The surface this nanobody covers lies on a WYL domain-containing protein from Martelella. It combines a helical patch near the N-terminus, rich in hydrophobic side chains, with the end of another helix and some neighbouring loops. Every structure and binding outcome here is a computed prediction, not a laboratory measurement.

Target sequence: MTTFFQTMRLLWIDAAVQSEQALLRRADICQTFDISISQAALDLRQFQTAFPGRLEYDRSAKGYRAAAQSMPSFPECEPATIRTSTASIAIAKKRLDRAKGGAA

Starting nanobody: QVQLVESGGGLVQPGGSLRLSCAASGITFKVYHMGWYRQAPGKQRELVARSYHNRPSYYADSVKGRFTISRDNDKSTVYLQMNSLKPEDTAVYYCNIAELNIATFTMYVSWGQGTQVTVSS

Here is the predicted structure of the unmutated complex.
């Protein structure tokens, strides 16, 4: 399960920086996926190891942007499709987590 | 588990040509992309060219028109034809594969060991 959700988060990171004005913070990952700041930091490190030069840190905005002239790691994964799919999966996961906690 | 073996590096004079090969083993029918990166001493590893499963290949601006990436799926091999080589192309060249297993929805990225390219008169 962690491998599935980590793949989802890495694809989301690639999609999240595709627009020209996109700024990605660790908090955005945490809020989107309901994960710890430590896990978001790990995801970013794993992404940058897999795709060197895809991200650039903007010190003044305190977040990540796509590096100039960089290429999406998975260009066949349309940003709107990833955002929609991710939102649906996140909603379903929250419902399952509540059901397990409520059943107790 | 994908294993990558690069070959074809060497010493060449400016204006010369080299053809790099990256032989992959352990690839199944999956969505995967293969790429060439390079790393000069004291610099970060940079993307040179990338072959996508179902899209045109990508080239860094510094190599456009001089380098060509191609792949032979029957041999599970990707090539980098490097023409009009310049001293600034001197680096260790690494092959990379990004594999997305659709059945398990897992991503795996593998790197080769690297092959040295030296462009010097």
């Amino acid at each position: 399960m962690t491998t599935f959700f980590q793949t989802m988060r890495l694809l989301w990171i690639d999609a999240a920086v595709q627009s020209e004005q996109a700024l990605l913070r660790r908090a955005d990952i945490c809020q989107t996926f309901d994960i710890s700041i430590s896990q978001a930091a790990l995801d970013l490190r794993q992404f940058q190891t897999a795709f060197p030069g895809r991200l650039e840190y903007d010190r003044s905005a305190k977040g990540y942007r796509a590096a100039a002239q960089s290429m999406p790691s998975f260009p066949e994964c349309e940003p709107a499709t990833i955002r929609t799919s991710t939102a649906s999966i996140a909603i379903a996961k929250k419902r399952l987590d509540r059901a397990k906690g409520g059943a107790a | 588990q994908v294993q990558l073996v690069e070959s074809g590096g060497g010493l060449v004079q400016p204006g010369g040509s080299l053809r790099l090969s990256c032989a992959a083993s352990g690839i199944t029918f999956k969505v995967y992309h293969m790429g060439w990166y390079r790393q000069a001493p004291g610099k970060q590893r940079e993307l040179v060219a990338r072959s996508y499963h179902n899209r045109p290949s990508y080239y860094a601006d510094s190599v456009k028109g001089r380098f060509t990436i191609s792949r032979d799926n029957d041999k599970s091999t990707v090539y980098l034809q490097m023409n009009s080589l310049k001293p600034e192309d001197t680096a260790v060249y690494y092959c990379n594969i990004a594999e997305l297993n659709i059945a398990t929805f897992t991503m795996y990225v593998s790197w080769g060991q690297g092959t040295q390219v030296t462009v010097s008169s």

Numbering runs sequentially along each chain and follows no antibody scheme. At the start, the binder's CDR3 lies against the target's Phe4, Thr7, Met8, Leu10 and Leu11 and also reaches Ala50, Phe51 and Phe74. CDR1 and CDR2 meet the target loop from Met71 to Glu76, while framework residues cover the target's Pro52. Swaps are always in the binder, and each design is compared with the baseline, the best design up to that point.

We begin with R50L+F105Y. The binder's Arg50, in CDR2, only grazes the target's Phe51 and Ser73, while Phe105 in CDR3 packs against the target's Phe4, Thr7, Met8 and Leu11. Predicted binding is far weaker, and the complex cannot be modelled with confidence. Tyrosine may push a hydroxyl into a greasy patch, but the loss of arginine could equally be responsible.

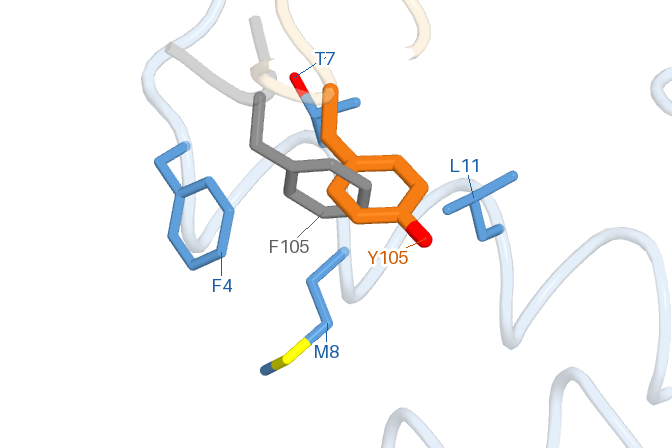
F105Y beside Phe4, Thr7, Met8 and Leu11, with the old side chain gray, the new one orange and target residues blue. These views use one predicted model apiece and draw its polar contacts as dashes; a bond that most other predictions lack is treated as absent in the text.

In Y52H+T106V, CDR2 gives up Tyr52, which rests on the target's Met71 and Pro75 and hydrogen-bonds to the backbone of Pro72. Thr106 in CDR3 merely brushes the target's Thr3 and Thr7. The design ranks far worse and has no reliable pose. Histidine, smaller and more polar, may cover the target's methionine and proline poorly.

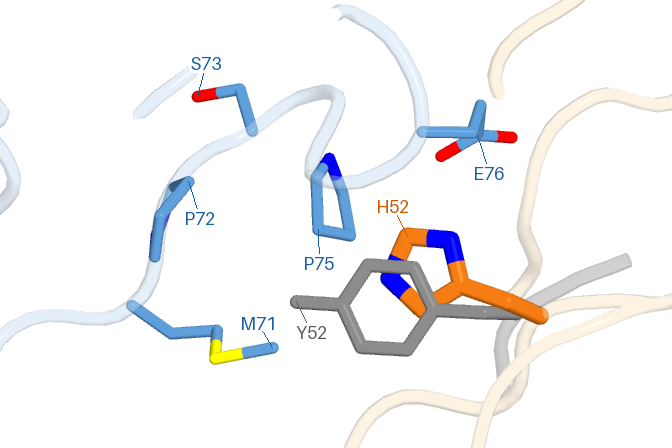
Y52H laid onto the earlier pose, near target Met71, Pro72 and Pro75.

V31Y+L100R changes CDR1's Val31, in faint contact with the target's Glu76, and CDR3's Leu100, which packs on the target's Phe74. Computed binding goes down sharply, leaving no trustworthy placement. A charge in place of leucine plausibly disturbs the nonpolar packing, though the bulkier tyrosine may also interfere.

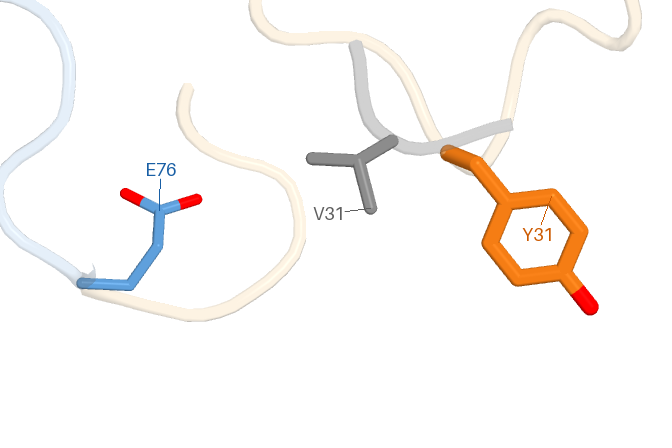
V31Y laid onto the earlier pose, next to target Glu76.

Next comes H33D+Y58Q. His33 in CDR1 packs on the target's Phe74 and hydrogen-bonds to Glu76, and Tyr58 in CDR2 leans on the target's Met71. Predicted affinity is lower, and the pose is uncertain. Aspartate would remove a ring from the target's phenylalanine and bring a negative charge near its glutamate, both probably unfavorable.

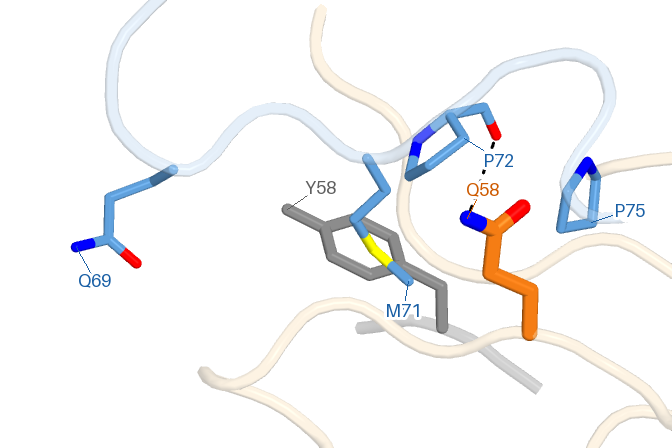
Y58Q with target Gln69, Met71, Pro72 and Pro75.

R50G+V109A shrinks the lightly touching Arg50 of CDR2 together with CDR3's Val109, which sits against the target's Ala50. This pair ranks much worse, with no dependable complex to inspect. Both swaps remove bulk and may leave gaps, and glycine could also loosen the strand leading into CDR2.

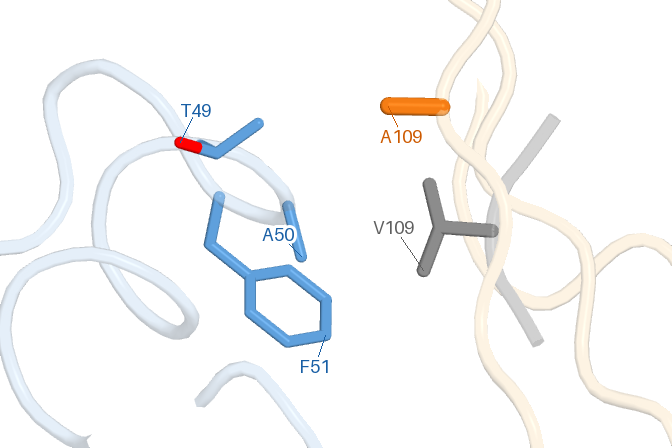
V109A beside target Thr49, Ala50 and Phe51.

Y52L+Y58Q replaces both CDR2 tyrosines, the first lying on the target's Met71, Pro72 and Pro75, the second on Met71. Computed binding goes up, and this design becomes the baseline. The binder's Leu52 keeps contact with the target's Pro75, and Gln58 with Met71. Elsewhere, the binder's Tyr32 picks up the target's Phe74 and Glu76, while His33 leaves Phe74 and CDR3 loses some contacts. Slimmer side chains may let the loops settle differently. Since Y58Q is tolerated here, H33D looks the likelier problem in their earlier pairing.

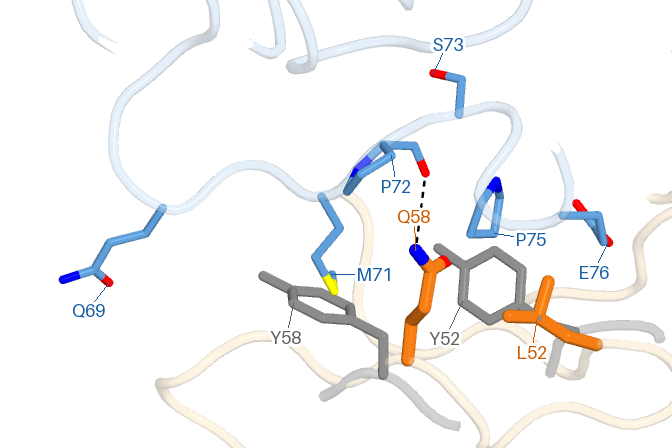
Y52L+Y58Q facing target Met71, Pro72 and Pro75.

N54S+R55S alters the tip of CDR2, where Asn54 has no lasting contact and Arg55 packs against the target's Glu76. Predicted binding is essentially unchanged, so the baseline stays. Ser54 grazes that glutamate and Ser55 still packs on it, which suggests that the arginine's positive charge contributes little here.

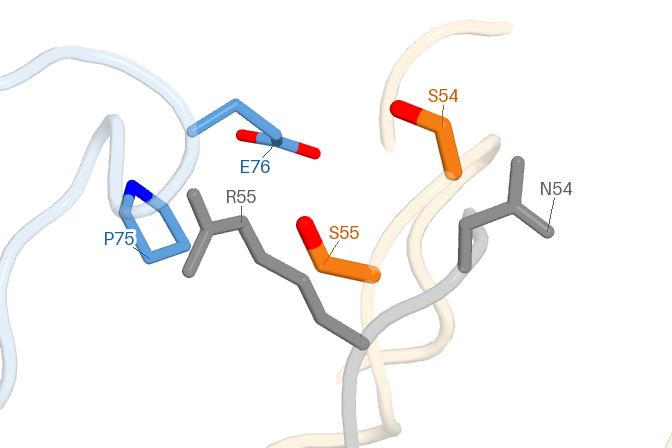
N54S+R55S near target Pro75 and Glu76.

S57P+V109L pairs CDR2's Ser57, which makes no steady contact, with CDR3's Val109 on the target's Ala50. Predicted affinity is higher, and both swaps are carried forward. The binder's Leu109 stays on that alanine, and Pro57 remains off the target. The binder's His33 regains the target's Phe74 as Tyr32 withdraws, Ala98 returns to Phe51, and Leu52 reaches Glu76. Leucine may fill its space better, or proline may stiffen CDR2; the pair does not separate these possibilities.

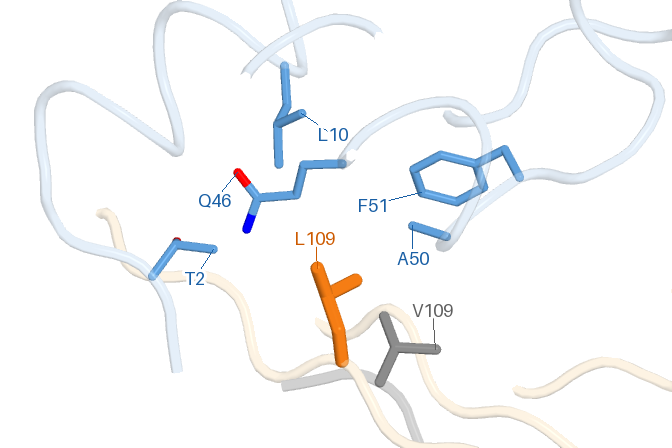
V109L among target Leu10, Gln46, Ala50 and Phe51.

Now N54S+R55S is applied to this baseline, in which the binder's Asn54 is still free and Arg55 still lies against the target's Glu76. The design ranks better and takes over as baseline. Both serines hydrogen-bond to the glutamate through backbone and side chain, although the binder's Leu52 loses touch with it. Small hydroxyl residues suit a carboxylate because they let backbone amides approach too. The earlier swaps may have positioned the loop for this, so the same change can have different value in different backgrounds.

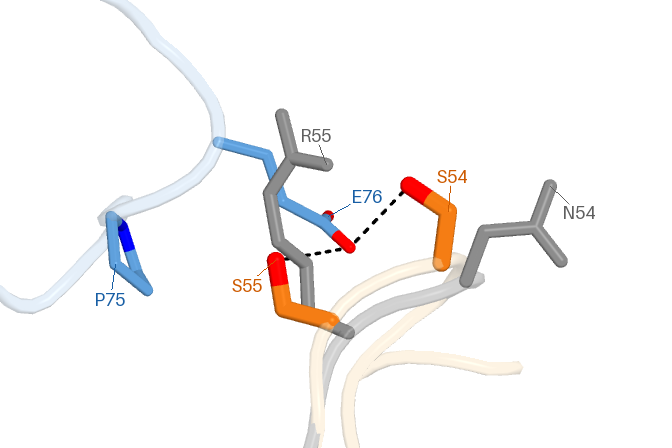
N54S+R55S alongside target Pro75 and Glu76.

Q58M+Y59T moves further along CDR2. Gln58 now packs on the target's Met71 and hydrogen-bonds to the backbone of Pro72, while the binder's Tyr59 hardly reaches Met71. Predicted binding is much weaker, with no confident pose. Methionine cannot replace the amide's hydrogen bond, and losing the tyrosine may also unsettle the nanobody's own packing.

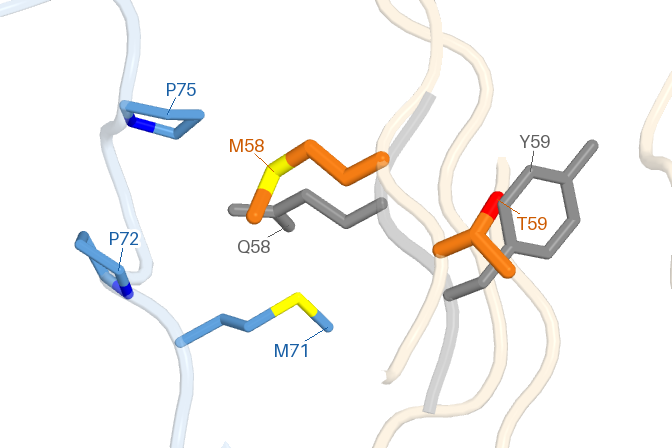
Q58M+Y59T with target Met71, Pro72 and Pro75.

R50F+H53Y brings two large rings into CDR2. In this baseline, the binder's Arg50 hydrogen-bonds to the target's Pro72 backbone and packs on Ser73, and the backbone of His53 bonds to the target's Glu76. Computed binding drops steeply, and the placement is unreliable. Leucine, glycine and phenylalanine at binder position 50 all accompany large losses, hinting that a long polar side chain is needed, though none is tested alone.

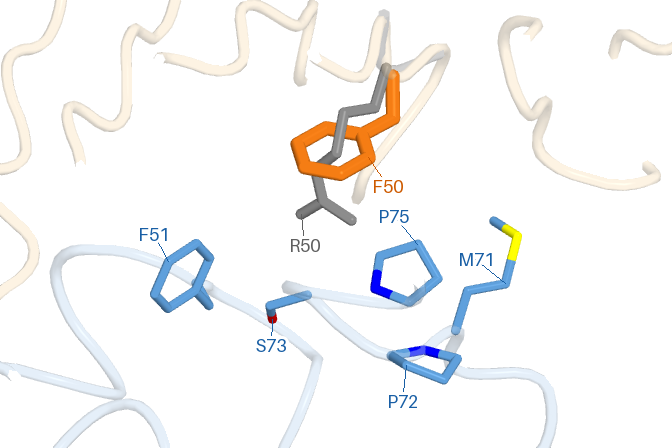
R50F laid onto the earlier pose, near target Phe51, Pro72 and Ser73.

H33D+H53S replaces two binder histidines. His33 packs on the target's Phe74 and bonds to the backbone of Ser73, and His53 offers its backbone to Glu76. The result ranks worse. Asp33 has no steady contact, Ser53 only skims the glutamate, and the binder's Ser54 and Ser55 lose their backbone bonds to it. The binder's Arg50 also shifts its bond from the target's Pro72 to Ser73. The histidines probably help hold this polar network in register.

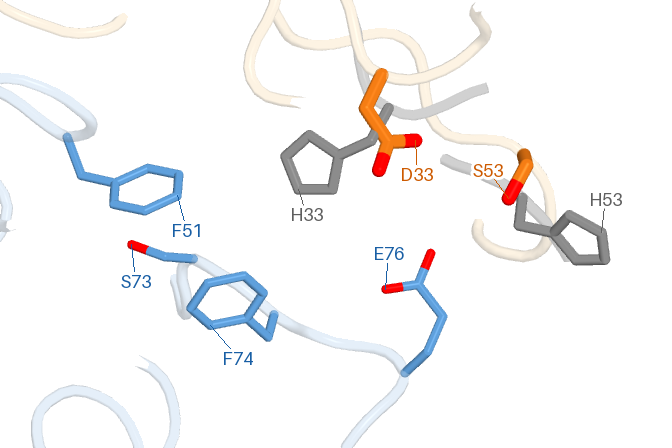
H33D+H53S around target Ser73, Phe74 and Glu76.

T106V+Y108W turns to CDR3, where Thr106 packs on the target's Met1 and Thr2, and Tyr108 on Met1. Predicted affinity is far lower. Both new residues still touch Met1, but the binder's Val106 and Met107 no longer pack on Thr2, and Ser55 loses a hydrogen bond to the target's Glu76. Greater hydrophobicity and bulk may fit the target's N-terminus poorly, shifting the binder.

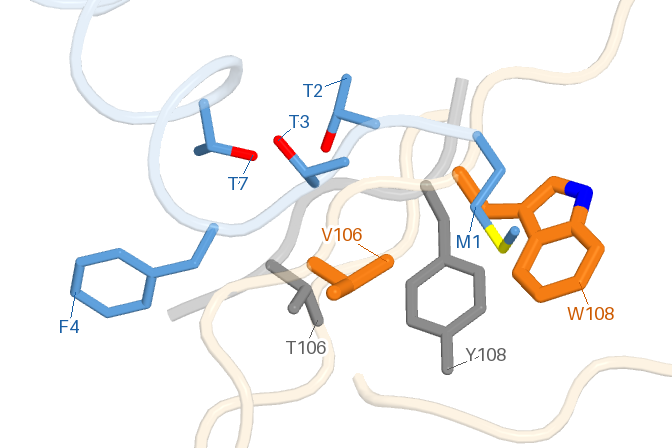
T106V+Y108W beside target Met1, Thr2 and Thr3.

In H53Q+T104L, the outgoing residues are CDR2's His53, backbone-bonded to the target's Glu76, and CDR3's Thr104, just brushing the target's Phe4. Computed binding goes down a long way. Gln53 and Leu104 keep those same contacts, yet the binder's His33 loses the target's Ser73 and Phe74, and Ser54 loses a bond to Glu76. The local contacts do not explain the loss, so the effect may be indirect.

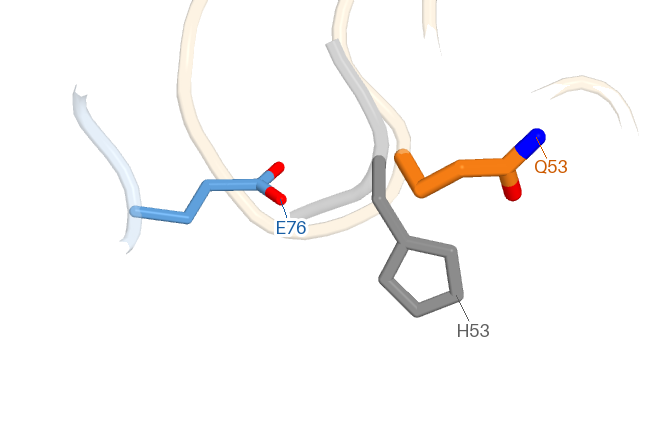
H53Q next to target Glu76.

F105N+M107R changes the center of CDR3. Phe105 covers the target's Phe4, Thr7, Met8 and Leu11. The binder's Met107 packs on the target's Thr2, Thr7, Leu10, Leu11 and Phe74, with backbone hydrogen bonds to both threonines. The design ranks far worse and yields no credible pose. Burying an amide and a charge in this largely nonpolar patch would probably cost favorable contacts with water for little return.

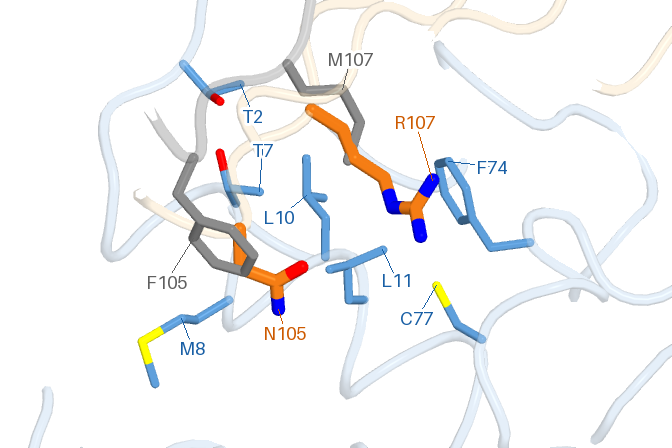
F105N+M107R laid onto the earlier pose, among target Thr7, Met8, Leu10, Leu11 and Phe74.

L52R+F105Y replaces CDR2's Leu52, resting on the target's Pro75, and CDR3's Phe105 on the N-terminal helix. Predicted binding is far weaker, and no pose is convincing. Each swap adds polarity at a nonpolar contact, so either could be at fault.

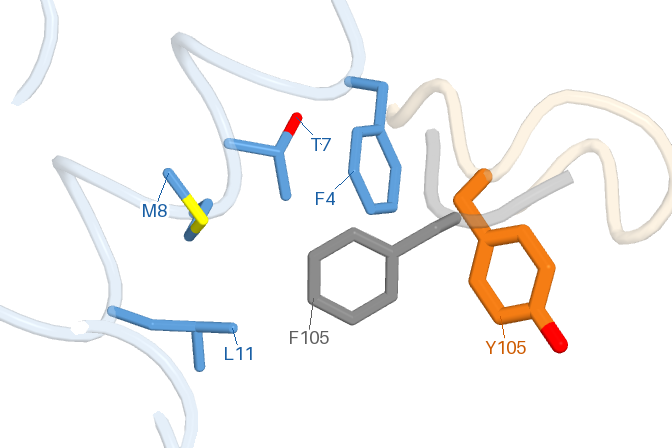
F105Y against target Phe4, Thr7, Met8 and Leu11.

With L52D+S54T, the binder's Leu52 on the target's Pro75 changes along with Ser54, which hydrogen-bonds to the target's Glu76. Predicted affinity falls heavily, and the binder's position becomes uncertain. Aspartate offers proline little packing and may repel the glutamate, while threonine's extra methyl could crowd the turn.

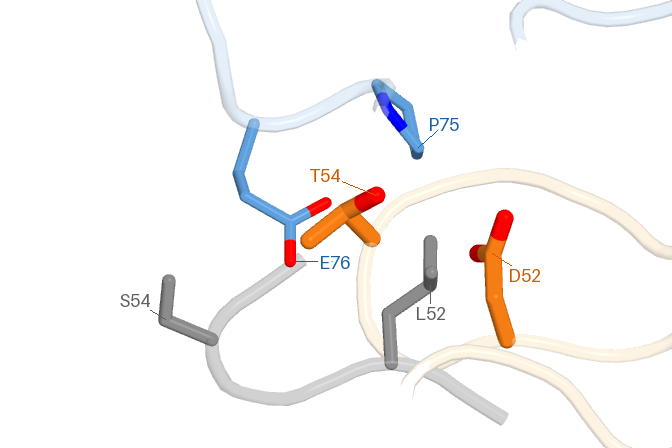
L52D+S54T near target Pro75 and Glu76.

L52P+F105Y again exchanges the binder residues covering the target's Pro75 and its Phe4, Thr7, Met8 and Leu11. It ranks much worse, without a well-defined complex. Proline may distort the CDR2 backbone. F105Y accompanies a large loss with each of its three partners, which makes the added hydroxyl suspect without isolating it.

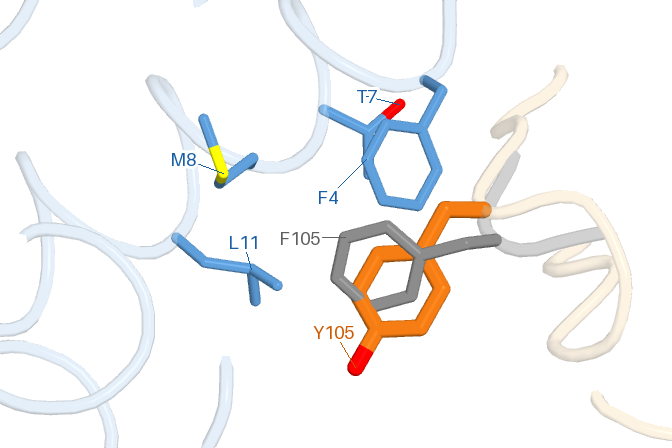
F105Y facing target Phe4, Thr7, Met8 and Leu11.

L100F+Y108S involves CDR3's Leu100, now only grazing the target's Thr7 and Leu11, and Tyr108, which packs on the target's Met1. Computed binding goes down greatly. Phe100 makes only faint contact with the target's Thr7 and Phe74, and Ser108 scarcely reaches Met1. The binder's His33 loses the target's Ser73 and Phe74, and Ala98 loses Phe51. The larger ring may displace its neighbours while serine gives up useful packing.

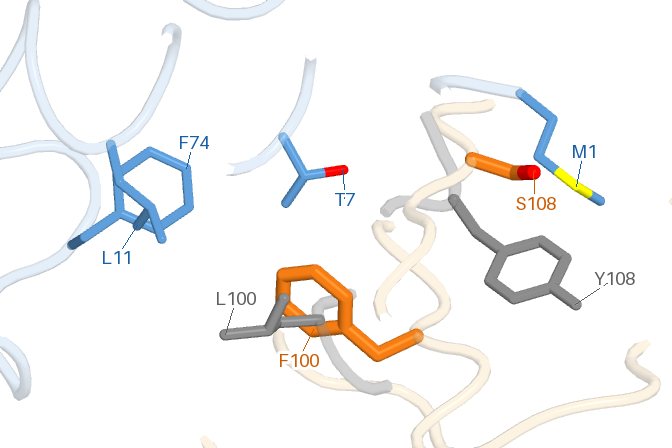
L100F+Y108S with target Met1, Thr7, Leu11 and Phe74.

The best design overall carries Y52L+N54S+R55S+S57P+Y58Q+V109L. It ranks far better than the starting nanobody, and its interface is predicted with confidence.

Final nanobody: QVQLVESGGGLVQPGGSLRLSCAASGITFKVYHMGWYRQAPGKQRELVARSLHSSPPQYADSVKGRFTISRDNDKSTVYLQMNSLKPEDTAVYYCNIAELNIATFTMYLSWGQGTQVTVSS

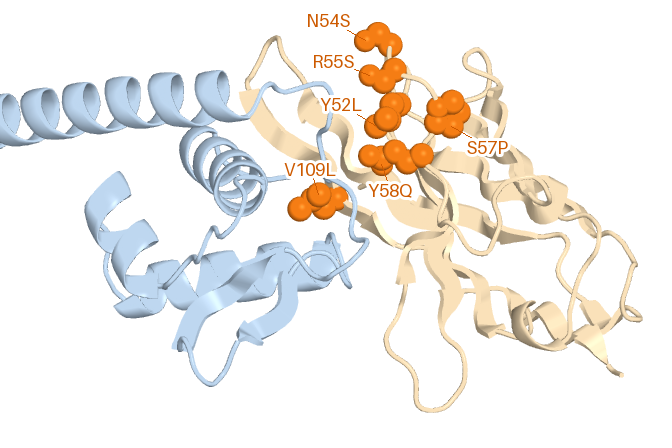
The whole final complex, with the target pale blue, the binder pale orange and side chains that differ from the start as orange spheres.

The predictions favor nonpolar cover for the target's N-terminal helix, supplied by the binder's Phe105 and Met107, with Thr106 and Tyr108 along the chain's tip. They favor leucine at binder position 109 against the target's Ala50, and framework residues Tyr37, Arg45 and Trp111 around the target's Pro52. The target loop from Met71 to Glu76 appears to want mixed chemistry: the binder's His33 on Phe74, Leu52 on Pro75, Arg50 and Gln58 bonding to the backbone, and His53, Ser54 and Ser55 gathered around Glu76, with Pro57 behind them.

The predictions disfavor acidic residues at binder positions 33 and 52, added polarity at 105 and 107, and replacing the binder's Arg50 or His53. Because every swap is made with a partner, these preferences remain inferences. Together they favor hydrophobic side chains on the helix and well-placed hydrogen-bond donors along the loop.